# Shaping an antibody interface around a histidine loop

A histidine sat at the edge of a short loop joining a strand to a highly charged helix in the target, a bacterial DUF1330 domain-containing protein. An antibody Fv modelled against this site was varied one mutant at a time, and each mutant was compared with the parent sequence, meaning the best design up to that point. All structures and all verdicts on binding here were computed, and none was measured in an experiment.

Target sequence: MSKGYLIAHLKVHDKEGMEKFKQMSGPTIGEHGGKVLVREPSPDVREGENLGTVILIEFESIDAARKFYESEKYQAAKAVRELAAKAHLVLVEGN

Starting antibody: VH: EVQLLESGGGLVQPGGSLRLSCAASGFTFSDHIMSWVRQAPGKGLEWVSSISIYEGKTYYADSVKGRFTISRDNSKNTLYLQMNSLRAEDTAVYYCARSPYSDIDGNYADGVWGQGTTVTVSS VL: QAVLTQPASLSASPGASASLTCTLRSGFSVGDYSIYWYQQKPGSPPQYLLRYQSDSIKQQGSGVPSRFSGSKDASANAGILLISGLQSEDEADYYCMILDGDDDVFGGGTKLTVL

Antibody residues carry VH or VL for the heavy or light chain, and residues without a prefix belong to the target. Numbering runs sequentially along each chain and follows no antibody scheme.

## Around Lys15 and Lys86

With VL Leu99 to Gln, in CDR-L3, the prediction was that the binder might well grip the target more avidly. The leucine had rested against Val12 and Lys15. Glutamine stayed against Lys15 and added a hydrogen bond to its backbone, which a hydrocarbon side chain cannot do.

Elsewhere, VH Tyr101 gained contact with Gly17, while VH Asp103 lost its salt bridge to Lys20 and VL Asp102 let go of Arg39 and Pro41. The new hydrogen bond plausibly helped outweigh those losses, and this mutant became the parent sequence.

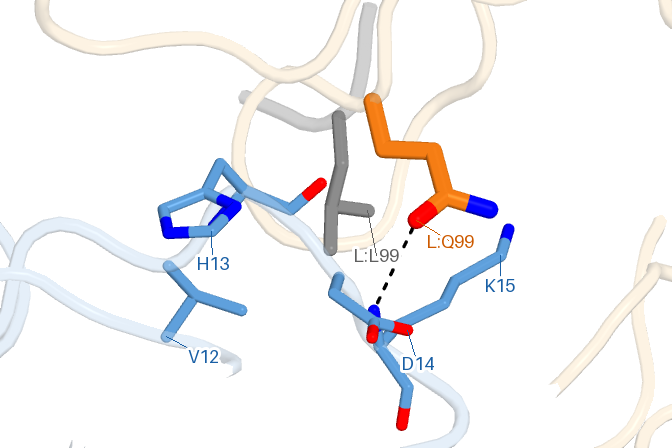
VL Leu99 to Gln, with the old side chain in gray, the new one in orange and target residues Val12, His13, Asp14 and Lys15 in blue. Each close-up shows one of several predicted models, with close polar atoms joined by dashes; the text follows the consensus of the predictions, so the two can differ.

The binder with VH Ser50 to Glu, in CDR-H2, was a predicted hit comparable to the parent sequence. Serine had only grazed Lys15, whereas the longer glutamate formed a salt bridge with it. The cost of stripping water from two charged groups may have cancelled their attraction. The change was not kept.

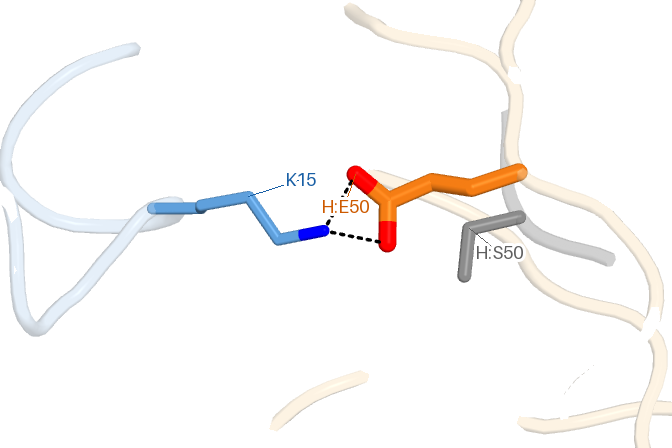
VH Ser50 to Glu, beside the target's Lys15.

With VL Gly31 to Ala, in CDR-L1, computed binding came out about equal to that of the parent sequence. Both residues merely brushed Lys86, so the extra methyl group seemed to have little to do. A hydrogen bond appeared between VL Tyr36 and the backbone of His13 without an evident benefit, and the glycine stayed.

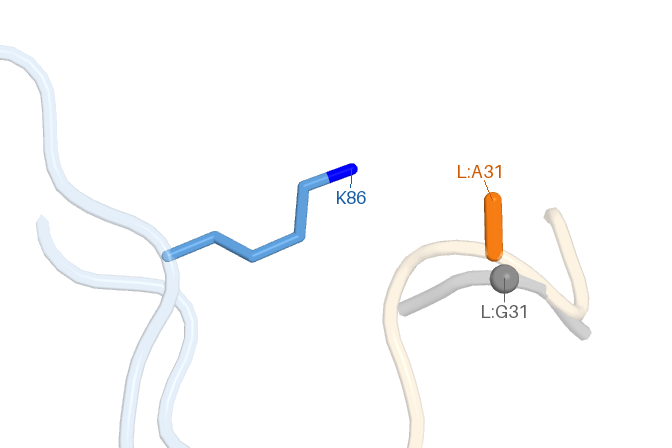
VL Gly31 to Ala, near the target's Lys86.

## The helix facing the heavy chain

With VH Tyr54 to Asn, in CDR-H2, the model suggested that the binder might well hold the target just as before. Tyrosine had lain against Lys22 and Gln23 and made a backbone hydrogen bond with Glu19, but asparagine hardly reached Glu19 and Gln23. Across the interface, VL Arg51 gained contact with Asp14 and a hydrogen bond to the Leu83 backbone, possibly offsetting the loss. The parent sequence was retained.

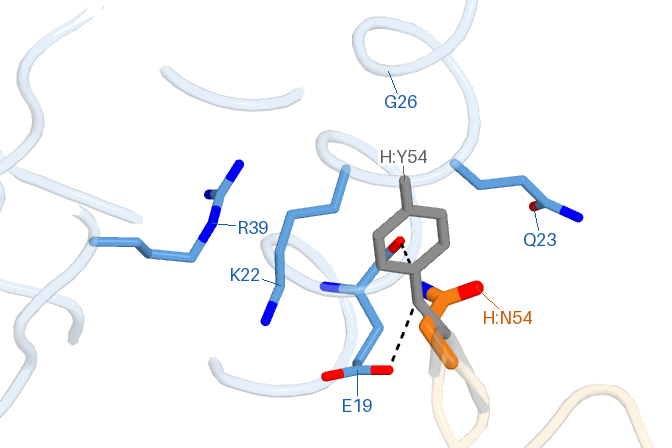
VH Tyr54 to Asn, with target residues including Glu19, Lys22 and Gln23.

The mutant carrying VH Tyr101 to Phe, in CDR-H3, was modelled as a hit on a par with the parent sequence. Its ring still covered Glu16 and Gly17 and now met Lys20 as well. VH Ile104 also reached Ala79, and VL Arg51 bonded to the Leu83 backbone. The hydroxyl appeared dispensable, but removing it offered no advantage, so tyrosine remained.

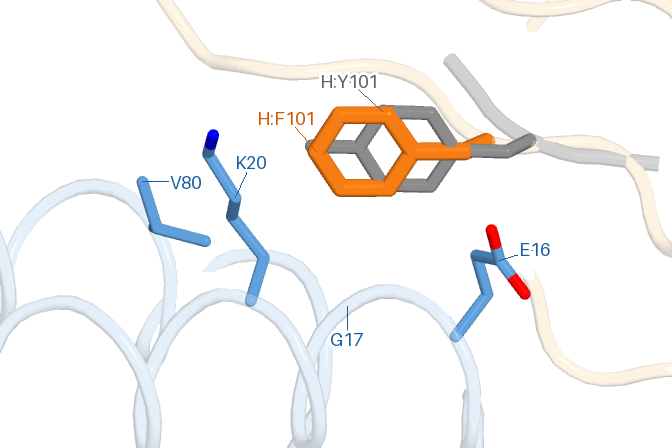
VH Tyr101 to Phe, among the target's Glu16, Gly17, Lys20 and Val80.

With VH Tyr54 to Ser, predicted binding came out level with that of the parent sequence. Serine made no lasting contact in place of the tyrosine's interactions with Glu19, Lys22 and Gln23, and neighbouring VH Ile53 lost its backbone hydrogen bond with Glu19. The change was not adopted. Since two small residues had now stood in for the ring, its contacts probably contributed less than their appearance suggested.

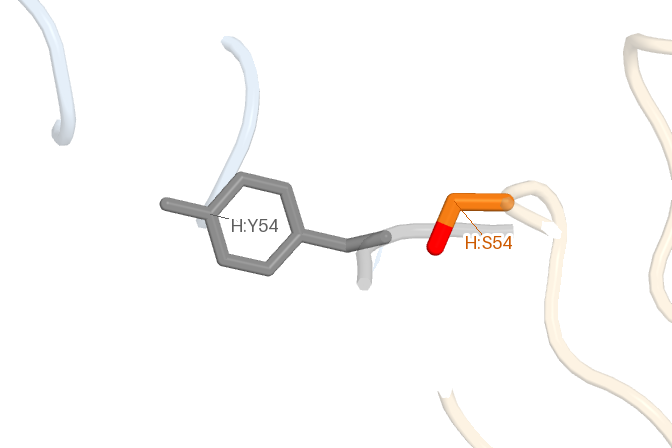
VH Tyr54 to Ser, with the old binder laid onto the new pose and no target residue close enough to draw.

## The light chain at His13

With VL Ile57 to Tyr, in CDR-L2, the binder was expected to hold the target less avidly. Isoleucine had leaned on Leu83. Tyrosine kept that contact, extended to His13 and Asp14, and hydrogen-bonded to the aspartate. However, the salt bridges from VL Asp32 to Lys11 and from VL Arg51 to Asp14 disappeared. The bulky ring may have disturbed interactions worth more than those it added, and it was discarded.

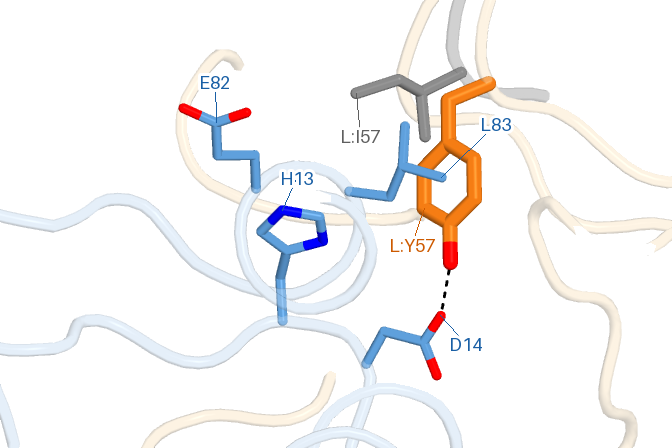
VL Ile57 to Tyr, with the target's His13, Asp14, Glu82 and Leu83.

The binder with VL Gln53 to Tyr, also in CDR-L2, was a stronger predicted hit than the parent sequence. Both side chains lay against His13, so the contacts alone did not explain the difference. One reasonable inference is that a flat, rigid aromatic ring suits a histidine better than a flexible amide does. The tyrosine was carried forward.

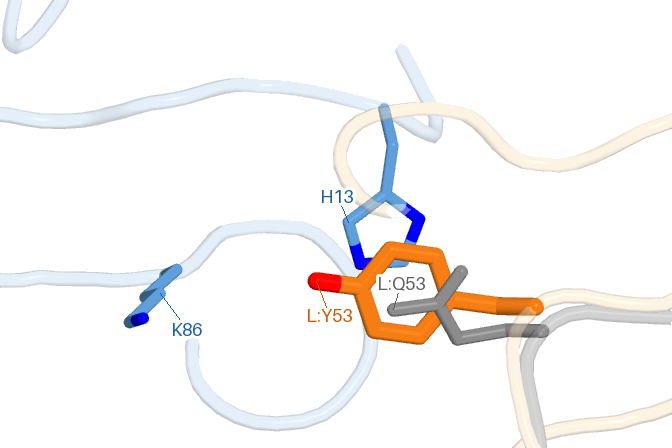
VL Gln53 to Tyr, beside the target's His13 and Lys86.

With VL Ser34 to His, in CDR-L1, computed binding came out far weaker than for the parent sequence. Serine had nestled against His13 and hydrogen-bonded to it. The mutant could not be placed reliably on the target, leaving no new contacts to interpret. An imidazole was probably too large for a space suited to a hydroxyl, and serine was kept.

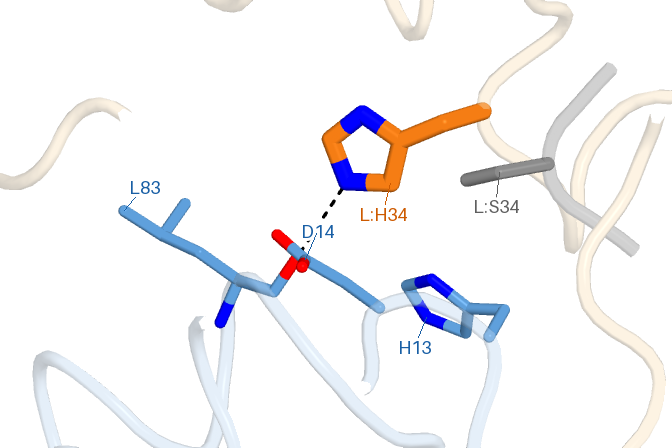
VL Ser34 to His, with the target's His13, Asp14 and Leu83.

## Glu16 and the adjoining loop

With VH Asp31 to Lys, VH Ile33 to Ser and VH Ser102 to Phe together, the prediction was that the binder might well engage the target more avidly. In CDR-H1, VH Asp31 had skimmed Glu16 and Lys20, and the lysine found no stable partner. VH Ile33 had spanned Lys15, Glu16 and Glu19, with a backbone hydrogen bond to Glu16, whereas the serine simply rested against Glu16. In CDR-H3, VH Ser102 had grazed Leu83, and the phenylalanine grazed both Leu83 and Asp14.

The light chain also gained hydrogen bonds, from VL Tyr36 to Asp14 and from VL Arg51 to His13, which might reflect better seating of the whole Fv. No single change could be credited, and all three entered the parent sequence.

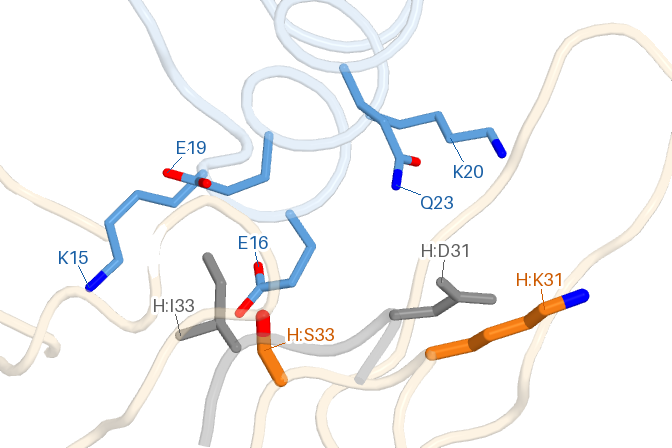
VH Ile33 to Ser and VH Asp31 to Lys, facing the target's Lys15, Glu16, Glu19, Lys20 and Gln23.

The binder with VL Arg51 to Thr and VL Tyr53 to Gln was a far weaker predicted hit than the parent sequence. Although a framework residue, the arginine had hydrogen-bonded to His13 and the Leu83 backbone and lain against Asp14 in a salt bridge. The tyrosine had flanked His13. The mutant gave no trustworthy complex and was dropped. Because earlier designs had docked with VL Gln53, losing the arginine seemed the likelier cause, although that change was never made alone.

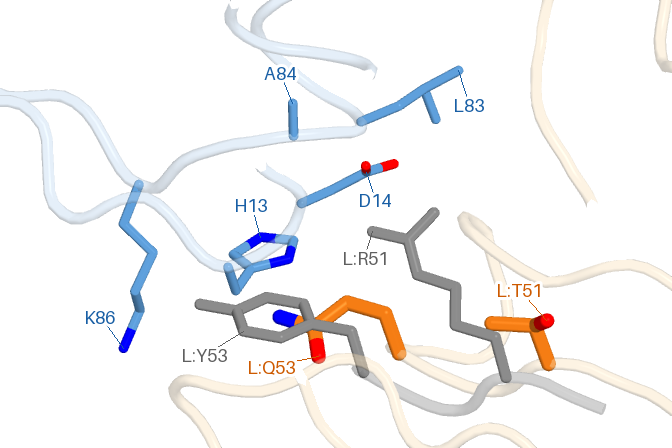
VL Arg51 to Thr and VL Tyr53 to Gln, with the target's His13, Asp14, Leu83, Ala84 and Lys86.

With VL Tyr53 to Phe, modelled binding came out about the same as for the parent sequence. Phenylalanine preserved the contact with His13 and also met Lys86, which gained a salt bridge to VL Asp32. This supported the idea that the ring mattered more here than the hydroxyl. The parent sequence kept its tyrosine.

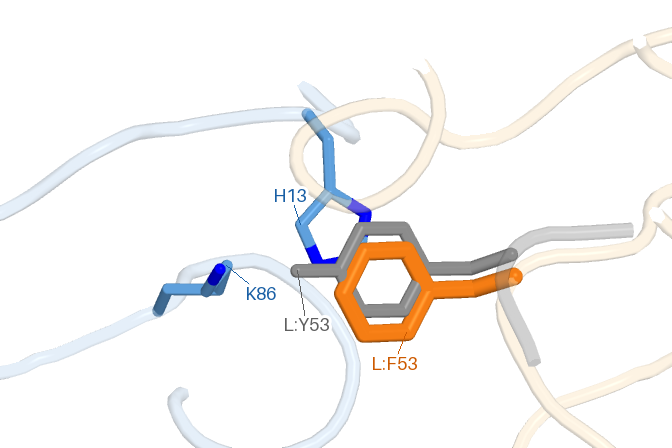
VL Tyr53 to Phe, next to the target's His13 and Lys86.

## The charges at Lys11, Asp14 and Lys15

With VL Tyr36 to Gly and VL Asp104 to Phe, the binder was predicted to hold the target less avidly. The CDR-L1 tyrosine had hydrogen-bonded to Asp14, and the CDR-L3 aspartate had formed a salt bridge with Lys15. Neither replacement maintained any contact. VL Arg51 also lost its hydrogen bonds to His13 and the Leu83 backbone, while VH Tyr59 came against Lys15. A thinner polar network was the probable cost, though it could not be divided between the changes, and both were rejected.

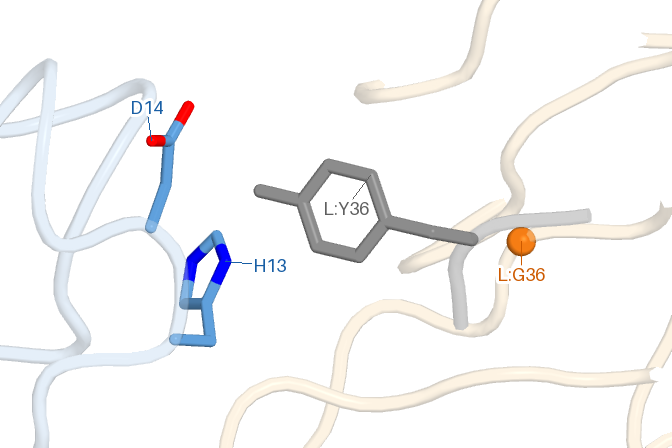
VL Tyr36 to Gly, near the target's His13 and Asp14.

The mutant combining VL Asp32 to Lys and VL Tyr53 to Thr was computed to be a much weaker hit than the parent sequence. The CDR-L1 aspartate had paired with Lys11, and the tyrosine had lain against His13, but no dependable binding arrangement emerged for their replacements. Setting a positive charge beside a lysine and removing the ring could each have done harm. Neither change was kept.

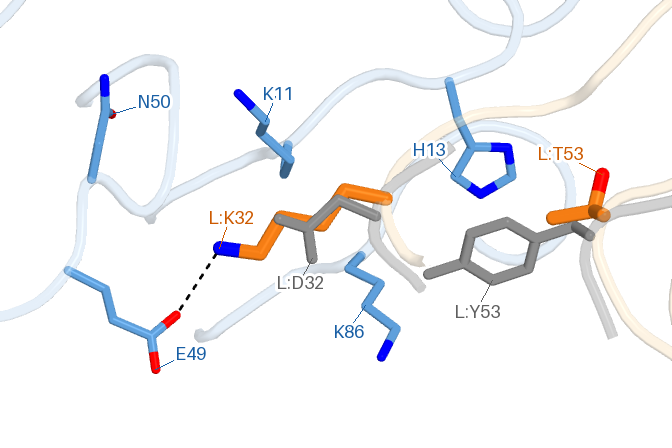
VL Asp32 to Lys and VL Tyr53 to Thr, with target residues including Lys11, His13 and Lys86.

## The nonpolar patch around Leu83

With VH Ile104 to Pro, in CDR-H3, predicted binding came out stronger than for the parent sequence. Isoleucine had touched Ala79 and Val80, and proline covered both while adding Leu83. Its compact ring plausibly fitted this nonpolar helical surface more closely, and its restricted backbone may have steadied the antibody loop. The proline joined the parent sequence.

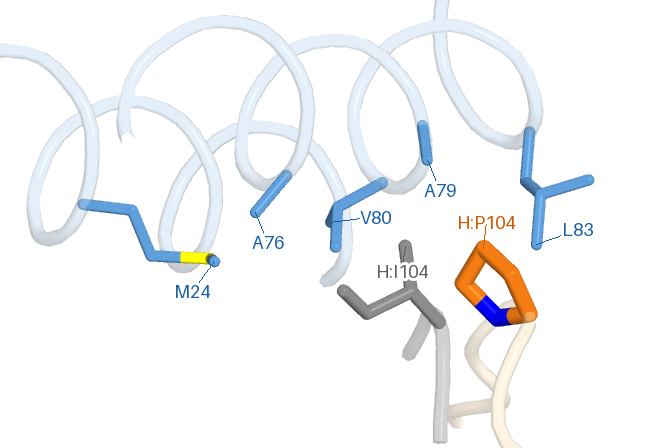
VH Ile104 to Pro, with target residues including Ala79, Val80 and Leu83.

## Along the charged helix and across to Lys11

With VH Ser33 to Ile and VH Phe102 to Ser, the model indicated that the binder might well attach less avidly. By now VH Ser33 held Glu16 through both backbone and side-chain hydrogen bonds. Isoleucine kept the backbone bond and spread across Lys15, Glu16 and Glu19, but had no hydroxyl to offer the carboxylate. VH Phe102 had rested on Leu83, which the serine scarcely reached.

Meanwhile, VH His32 gained a hydrogen bond to Glu16, and VH Tyr54 lost touch with Lys22. Either change could have been responsible for the result, and the parent sequence stood.

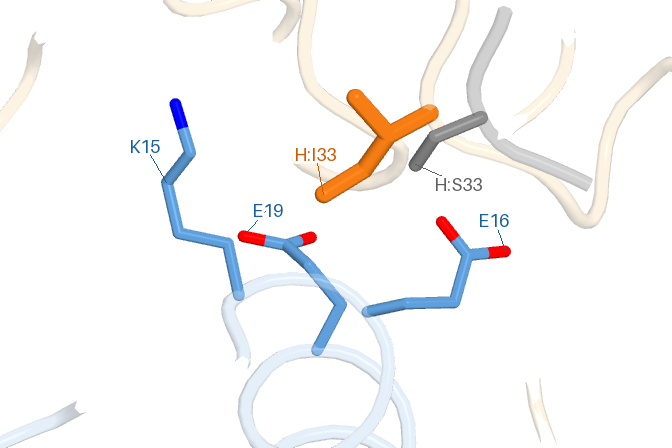
VH Ser33 to Ile, facing the target's Lys15, Glu16 and Glu19.

The binder with VH Lys31 to Asp and VH Phe102 to Ser was a stronger predicted hit than the parent sequence. The lysine had only brushed Glu16, whereas aspartate made a backbone hydrogen bond with Lys20, whose positive charge may also have suited it. VH Ser102 again gave up most of the contact with Leu83, but VH Ile53 gained contact with Lys20 and VH Ser99 with Glu16. Both changes were kept.

This mutant and the previous one shared VH Ser102, so their opposite outcomes pointed to VH positions 31 and 33. Aspartate with serine appeared preferable to lysine with isoleucine, although the comparison did not separate the two positions.

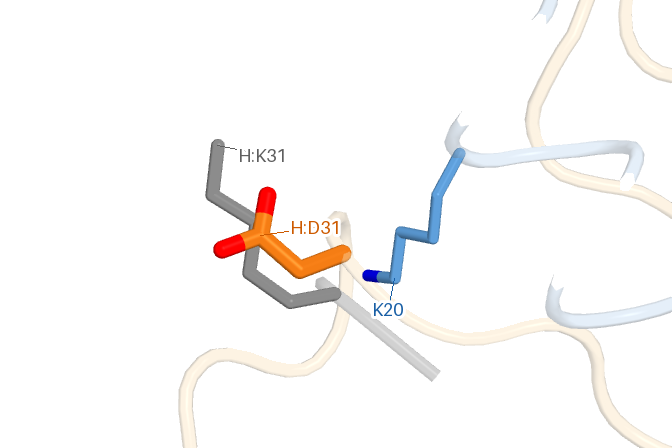
VH Lys31 to Asp, beside the target's Lys20.

With VH Ser52 to Asn and VL Asp32 to Trp, computed binding came out weaker than for the parent sequence. In CDR-H2, asparagine kept the serine's contact with Glu19 and added a hydrogen bond. Tryptophan still lay against Lys11 but could not reproduce the aspartate's salt bridge. That loss was a plausible cause, even with VL Arg51 gaining a salt bridge to Asp14, but neither change was examined alone. The pair was set aside.

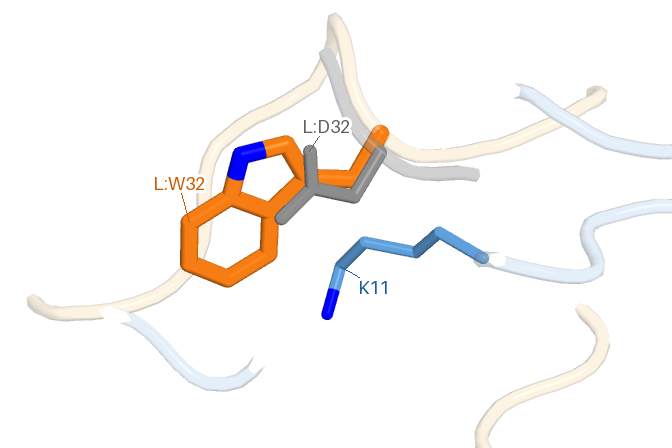
VL Asp32 to Trp, next to the target's Lys11.

## The whole interface

The best design overall was the parent sequence that emerged from VH Lys31 to Asp and VH Phe102 to Ser. Those changes restored starting residues, so the net differences were VH Ile33 to Ser, VH Ile104 to Pro, VL Gln53 to Tyr and VL Leu99 to Gln. Its predicted binding was far better than that of the starting antibody, and its interface was modelled with confidence.

Final antibody: VH: EVQLLESGGGLVQPGGSLRLSCAASGFTFSDHSMSWVRQAPGKGLEWVSSISIYEGKTYYADSVKGRFTISRDNSKNTLYLQMNSLRAEDTAVYYCARSPYSDPDGNYADGVWGQGTTVTVSS VL: QAVLTQPASLSASPGASASLTCTLRSGFSVGDYSIYWYQQKPGSPPQYLLRYYSDSIKQQGSGVPSRFSGSKDASANAGILLISGLQSEDEADYYCMIQDGDDDVFGGGTKLTVL

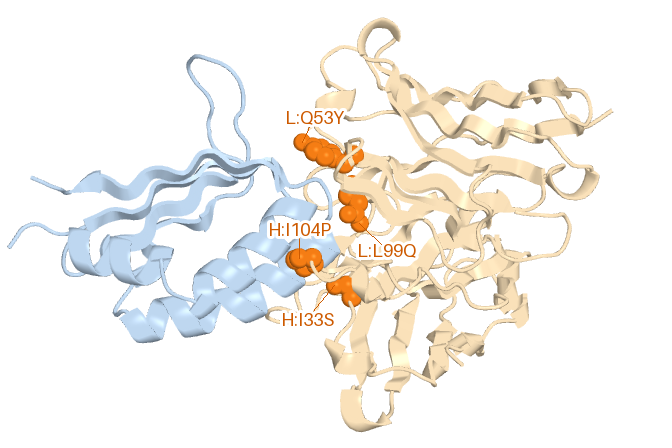
The whole final complex, with the target in pale blue, the binder in pale orange and the side chains that differ from the start as orange spheres.

The predictions favored a binder that enclosed the loop at His13 and Asp14 with a small hydrogen-bonding residue at VL 34, an aromatic ring at VL 53, and the polar side chains of VL Tyr36 and VL Arg51. On either side, they favored acidic partners for the lysines, VL Asp32 for Lys11 and VL Asp104 for Lys15, with VL Gln99 reaching the Lys15 backbone. In the heavy chain, they favored compact VH Pro104 on the nonpolar patch, small polar VH Ser33 at Glu16, and VH Asp31 near Lys20. The evidence for VL 32, 36, 51 and 104 and for VH 31 and 33 came only from combined changes and was therefore less certain.

VH 54 tolerated smaller residues, and neither VH 101 nor VL 53 appeared to need a hydroxyl on its ring. The predictions argued against extra bulk at VL 34 or VL 57, and against giving up the charged partners of Lys11, Asp14 and Lys15, even where a replacement made new contacts of its own.